The target is the 30S ribosomal protein S24e from the DPANN group.

Target sequence: MTHKKGDKVFILSEDLSLEIIVSGIHNIGDRKEVELRVKTGEGDKERIETYALNYFGAEARITENVLVGLYTSPSGVDYHVGSNGVSLTYTAPRKYLILREKLYDKIMLERKLSHEKNL

Starting minibinder sequence: MYYEYDPLPRLLRLLRGARGFRRYARREIRRSGGDPAVIRRFAAEARAIAANLREALRAYRADLRRRQ

Folding the sequences together gives this model.
Amino acid sequence: MTHKKGDKVFILSEDLSLEIIVSGIHNIGDRKEVELRVKTGEGDKERIETYALNYFGAEARITENVLVGLYTSPSGVDYHVGSNGVSLTYTAPRKYLILREKLYDKIMLERKLSHEKNL
Amino acid sequence: MYYEYDPLPRLLRLLRGARGFRRYARREIRRSGGDPAVIRRFAAEARAIAANLREALRAYRADLRRRQ
């Protein structure tokens, strides 16, 4: 999944809601170094953790079942997304939804409207 | 630890990353003139990559067992 700085990704399941922000993208020689901010919870219970992906094939374990990593091409360095972008891989159970912000906002609006109709 | 994801794609990505790392580290150590600090940095990165590969291989082997 290709990202720019500031992009948000949401990971949803029945018991989990994560917001991942691509907070930094740095080009160092032939590789990307990426900073992530991960938000869980809301209001007073909101938690923010930061992660760095700073070597080839780096991975961050966001939760027990969720990993975020740097994409590596078959040659190890050849996936080009431009200087402002990065390609990330998401490893999570198949029941988890991994959503860009626009689709996340649409689904959350649909859920809110469906809940209100059932009241 | 049990993971409910397909372990093979992750294992294959990590193997490709290790190849890219080897080429990059060799080049950077050479450009540095064999600077001990540069060598130590890449040795630390190599250990992190190896740990990730061991975990990915464990997950793959566990998945093969579940298919029986």

All structures here are computed rather than measured, so read every effect on binding as a prediction.

Q: What does G to I at position 20 of the binder do to its affinity for the target?

A: It lowers predicted affinity, so the starting design remains the running best. G20, in the binder's first helix, only grazes target F56, S75 and G76. Isoleucine adds hydrophobic bulk, but the variant cannot be placed reliably, leaving the cause unclear.

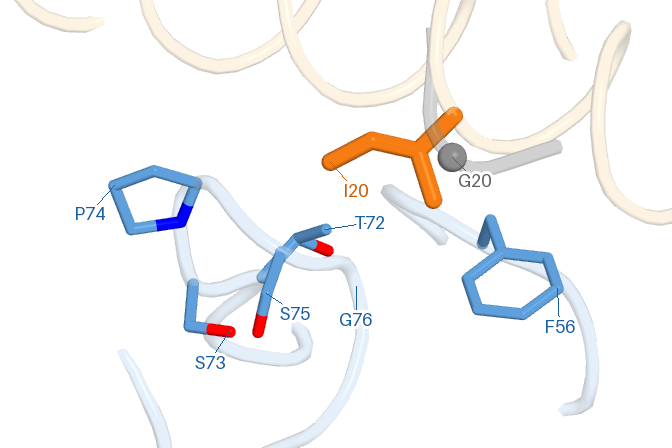
G to I at position 20, with the old side chain gray, the new one orange, and target residues including F56, S75 and G76 blue. Here and below, any dashes link polar atoms that lie close in one sampled model; the text follows the consensus of the predictions, so the two can differ.

Q: If built, would a variant with L to H at position 14 beat the running best?

A: Probably not; it is predicted to fall short. Binder L14, in the first helix, rests against target E59. The more polar histidine may fit there less well, though its placement is uncertain.

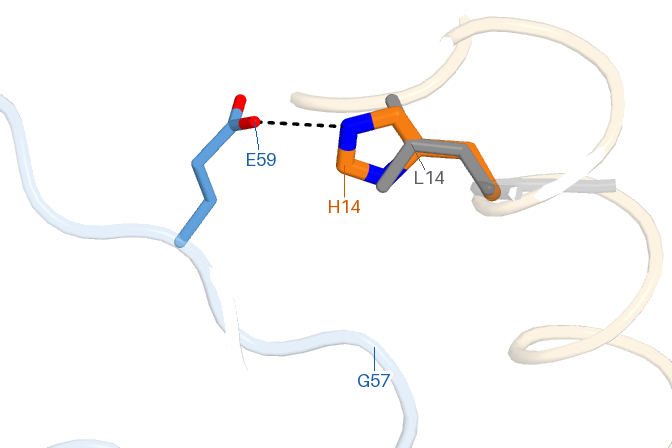
L to H at position 14, beside target G57 and E59.

Q: Do E to I at position 4 and F to M at position 21 cost us any binding?

A: Yes, predicted binding drops. In the binder's opening loop, E4 touches target P93 and forms a salt bridge with target K95, which isoleucine cannot make. In its first helix, F21 lies against target F56. Without a dependable pose, neither replacement can be singled out.

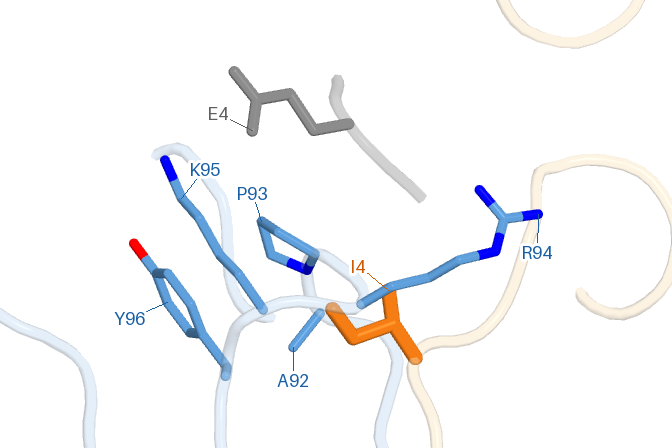
E to I at position 4, overlaid on the earlier pose near target P93 and K95.

Q: Compared with the running best, is binding improved by Y to E at position 2 with R to F at position 13?

A: No, predicted binding declines sharply, and the pose is uncertain. Binder loop residue Y2 hardly reaches target N65, whereas first-helix R13 hydrogen-bonds to target T89 and T91. Phenylalanine's side chain cannot supply those bonds.

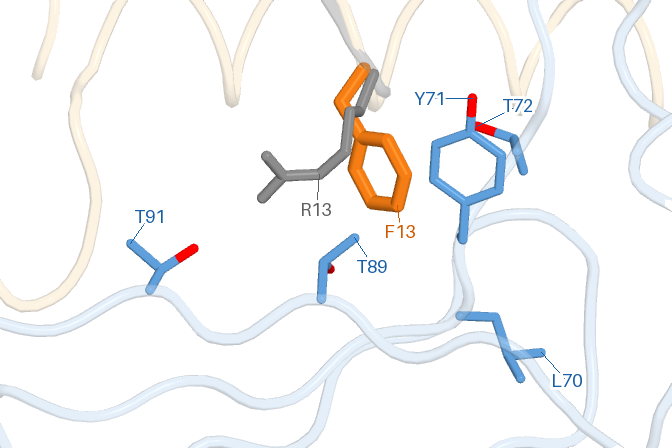
R to F at position 13, overlaid on the earlier pose near target T89 and T91.

Q: What does R to F at position 13 do to affinity by itself?

A: It greatly lowers predicted affinity, again without a reliable pose. This replacement alone is enough for a large loss, probably because the two target threonines need a polar partner.

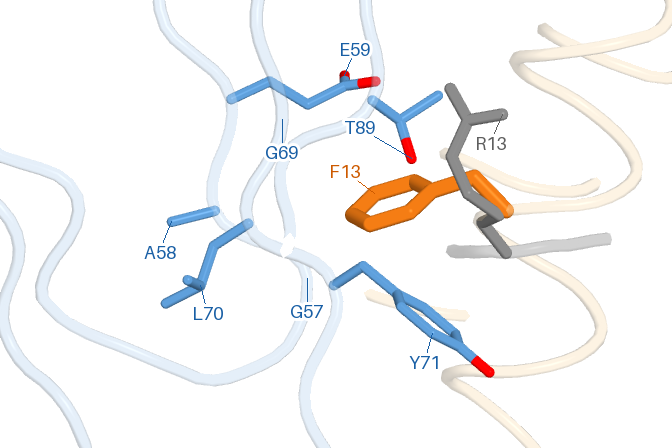
R to F at position 13, with target E59, L70 and T89.

Q: Would a binder with M to F at position 1 and A to W at position 48 beat the running best?

A: Probably not; it is expected to fall far short. The binder's terminal M1 skims target R61 and E64, while its second-helix A48 sits against target Y55. Tryptophan may crowd that tyrosine, but two replacements and an unsettled pose leave this a guess.

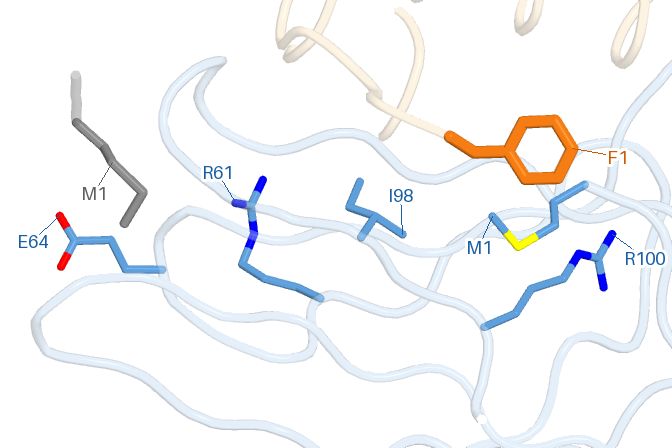
M to F at position 1, overlaid on the earlier pose near target R61 and E64.

Q: Does E to D at position 55 cost us anything?

A: No, it gains predicted binding and becomes the running best. This second-helix residue keeps its salt bridge with target R61 using a shorter side chain, while binder Y3 loses its contacts with that arginine. The contacts do not readily explain the gain.

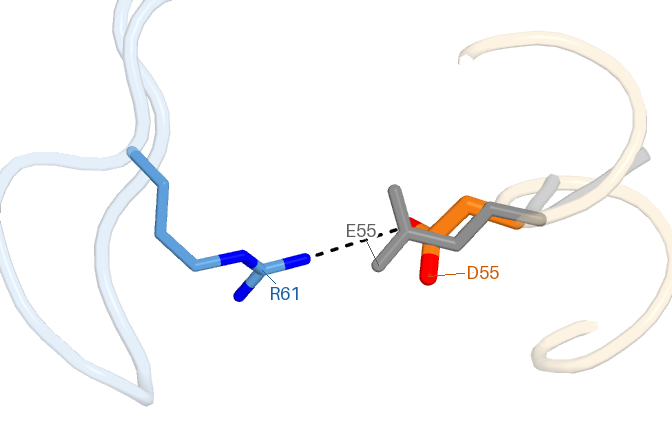
E to D at position 55, beside target R61.

Q: Against the running best, is binding improved by G to N at position 17 with A to G at position 48?

A: Yes, predicted binding improves, and both replacements carry forward. In the binder's first helix, G17 only brushes target F56 and T72, whereas N17 packs against T72 and hydrogen-bonds to it. Binder G48 gives up steady contact with target Y55.

The pose also shifts: the binder's opening loop gains contacts with target R61, E64 and N65, while its helices lose some with target D30, E33 and P74. The new amide may help, but this round does not isolate it.

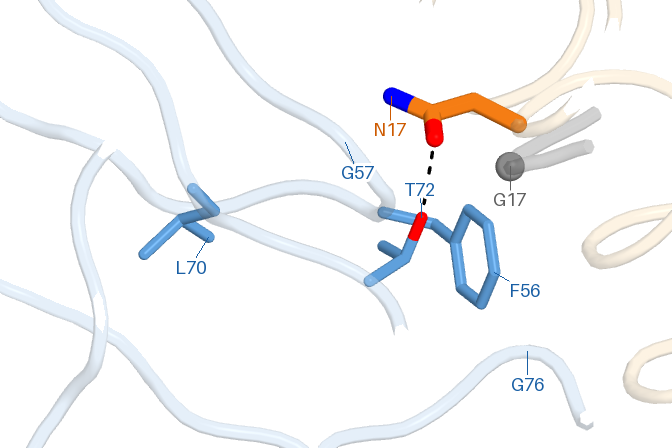
G to N at position 17, with target F56, G57 and T72.

Q: What do R to K at position 16 and E to T at position 45 do to affinity?

A: They lower predicted affinity steeply, and no trustworthy pose emerges. The binder's first-helix R16 lightly touches target Y71 and T72. Its second-helix E45 lies against target Y55 and hydrogen-bonds to the backbone of target F56. Short, uncharged threonine may be a poor substitute, though either replacement could be responsible.

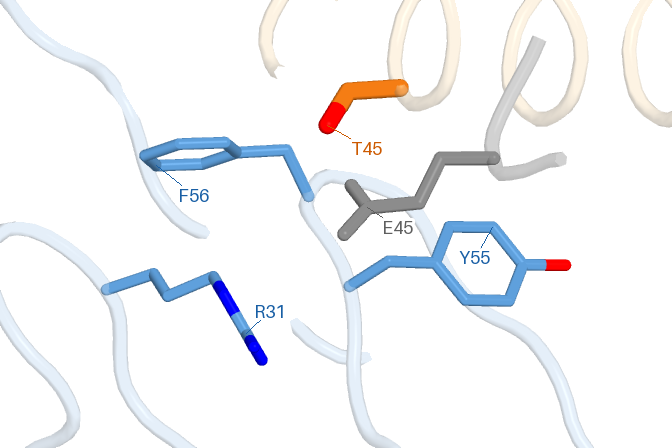
E to T at position 45, with target R31, Y55 and F56.

Q: If built, would a variant with E to D at position 45 and N to D at position 52 beat the running best?

A: Most likely, yes; it is predicted to bind better, and both second-helix replacements stay. Binder D45 trades the backbone bond for a salt bridge with target R31 and still touches target Y55. Binder D52 keeps asparagine's hydrogen bond to that tyrosine and adds packing, despite sitting near negatively charged target E59.

Elsewhere, binder Y5 gains a hydrogen bond to target R61 and binder R13 a salt bridge with target E59, while binder D6 loses its bridge to target R94. The new contacts plausibly outweigh the costs.

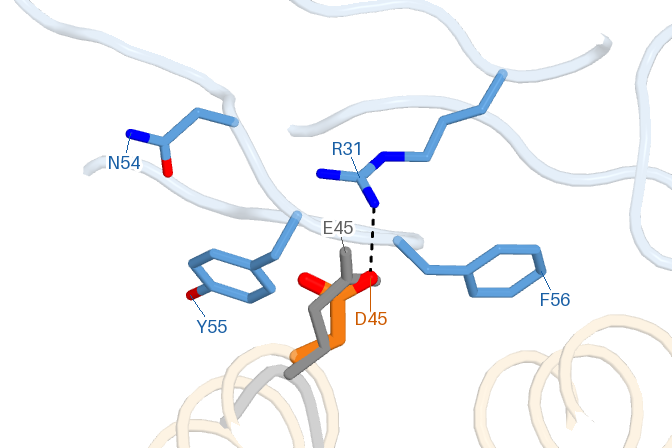
E to D at position 45, with target R31, Y55 and F56.

Q: Do Y to F at position 5 and R to K at position 23 cost us any binding?

A: Yes, much predicted binding is lost. In the binder's loop, F5 keeps tyrosine's packing but lacks the hydroxyl that bonds to target R61. In its first helix, K23 loses arginine's hydrogen bond to the backbone of target P74. Either missing bond could matter.

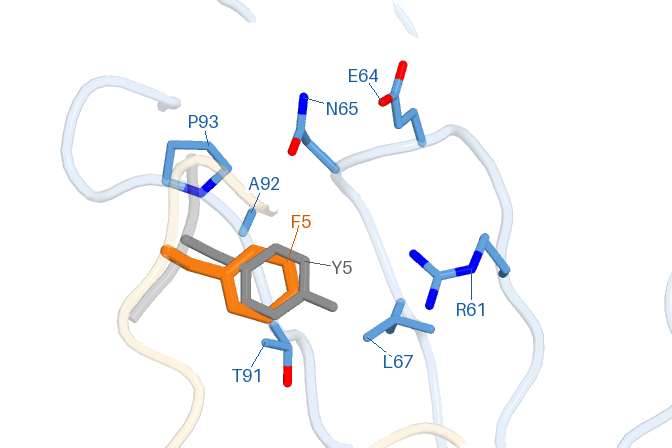
Y to F at position 5, with target R61, L67 and P93.

Q: Compared with the current running best, does G to I at position 20 improve binding?

A: Yes, modelled binding improves, and the replacement is kept. Where glycine scarcely meets target F56 and G76, isoleucine packs against target F56 and P74, both suitably hydrophobic. Binder R16 also gains a hydrogen bond to the backbone of target T72, though binder R27 loses its bridge to target D30.

The same replacement loses in the first round, so the intervening changes, perhaps through the shifted pose, appear to make it useful.

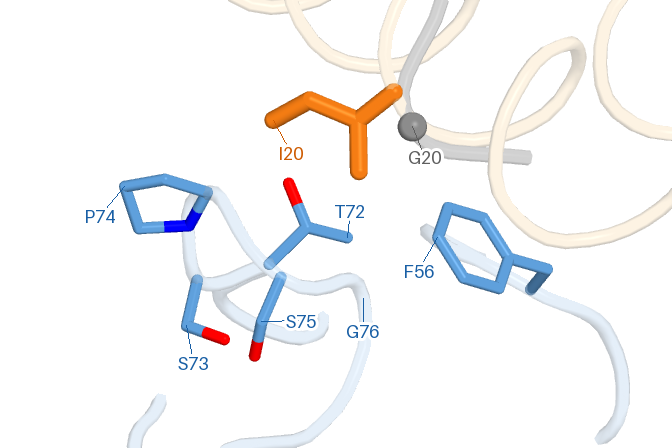
G to I at position 20, with target F56, T72 and P74.

Q: What does R to M at position 16 do to affinity?

A: It sharply lowers predicted affinity and leaves the pose in doubt. Binder R16 now hydrogen-bonds to both the backbone and side chain of target T72. Methionine cannot donate those bonds, which probably explains the drop.

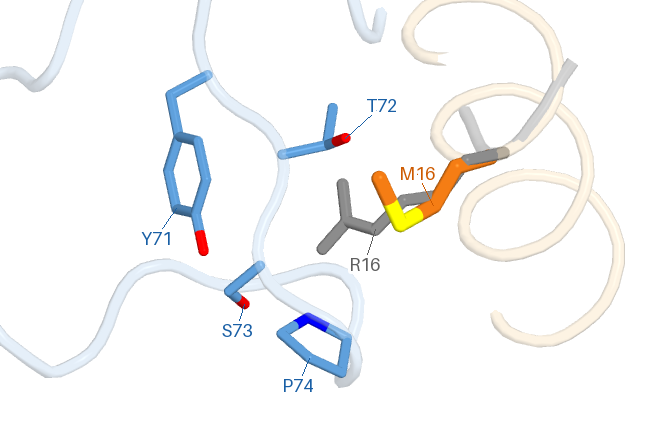
R to M at position 16, overlaid on the earlier pose near target Y71 and T72.

Q: Would a binder with G to S at position 48 beat the running best?

A: Probably not; they are predicted to be about even, so glycine stays. Serine restores packing against target Y55, but changes elsewhere, including the loss of binder R13's salt bridge with target E59, may offset it.

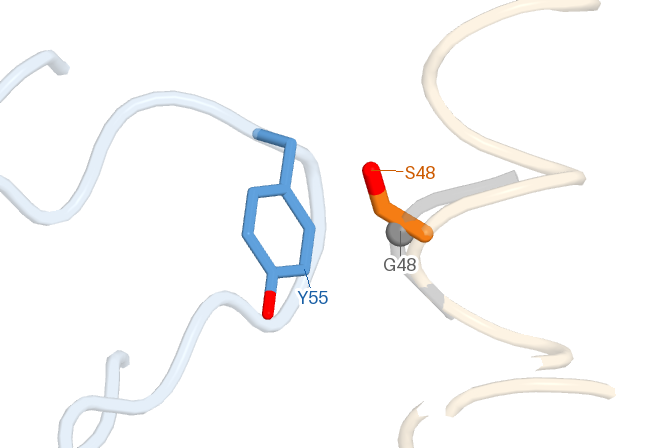
G to S at position 48, beside target Y55.

Q: Do Y to N at position 5 and F to I at position 21 cost us anything?

A: Yes, predicted binding falls heavily. Binder N5 gains hydrogen bonds to the target backbone at N65 and A92, but loses the bond to target R61 and packing against target N65 and L67. Binder I21 still touches target F56. Binder M1 and Y3 also lose contacts, suggesting a loosened loop, although neither replacement is tested alone.

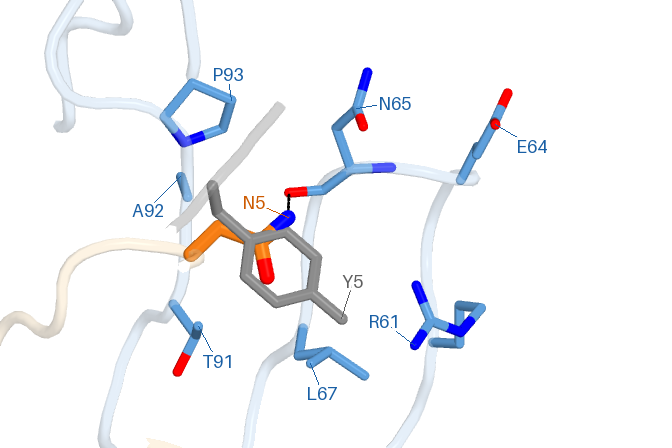
Y to N at position 5, with target R61, N65, L67 and A92.

Q: Against the running best, is binding improved by E to N at position 4 with R to W at position 16?

A: No, computed binding declines greatly. Binder N4 retains the backbone hydrogen bond to target N65 but loses its packing and the salt bridge with target K95. Binder W16 makes no lasting contact in place of the bonds to target T72. Both losses may contribute.

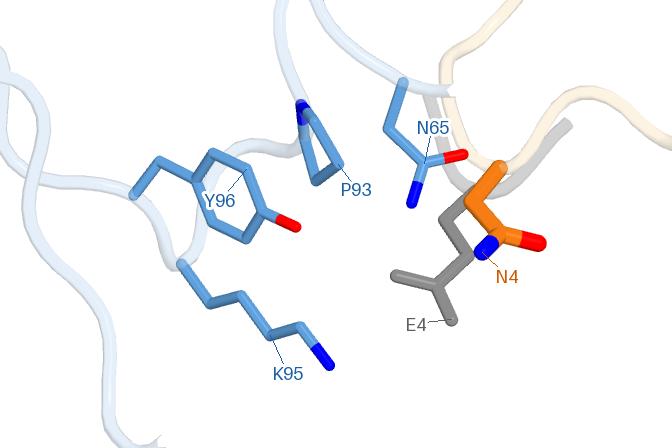
E to N at position 4, with target N65, P93 and K95.

Q: What does N to M at position 17 do to affinity?

A: It lowers predicted affinity by a wide margin. Methionine lies against target G57 instead of hydrogen-bonding to target T72, and binder D52 loses its packing with target Y55. Hydrophobic contact seems a poor exchange for the amide's bond.

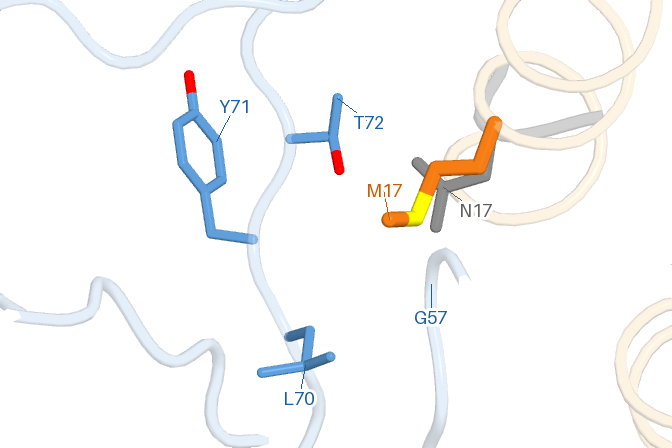
N to M at position 17, with target G57 and T72.

The overall best design comes from the twelfth round and is predicted to bind far better than the start. It carries G to N at position 17, G to I at position 20, E to D at positions 45 and 55, A to G at position 48, and N to D at position 52.

Final sequence: MYYEYDPLPRLLRLLRNARIFRRYARREIRRSGGDPAVIRRFAADARGIAADLRDALRAYRADLRRRQ

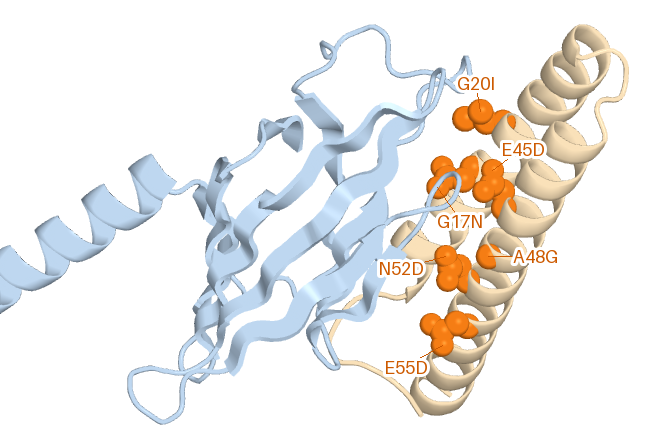
The final complex, with the target pale blue, the binder pale orange, and side chains that differ from the start as orange spheres.

The predictions favor a binder that surrounds target F56 with hydrophobic side chains, here I20, F21, Y24 and I49, although isoleucine at position 20 helps only after other replacements. Along the first helix they favor hydrogen-bond donors: binder R13 for target T91 and E59, and binder R16 and N17 for target T72.

In the second helix, they favor short acidic side chains at positions 45, 52 and 55, facing target R31, Y55 and R61 respectively, with a small residue at position 48. In the opening loop, they favor an acid at position 4 for target K95 and tyrosine at position 5 to combine packing with a bond to target R61. The evidence at positions 4, 5, 21, 45 and 52 comes only from paired replacements.

The clearest thing to avoid is a hydrophobic side chain in place of binder R13, R16 or N17, since each such replacement tried alone brings a large predicted loss.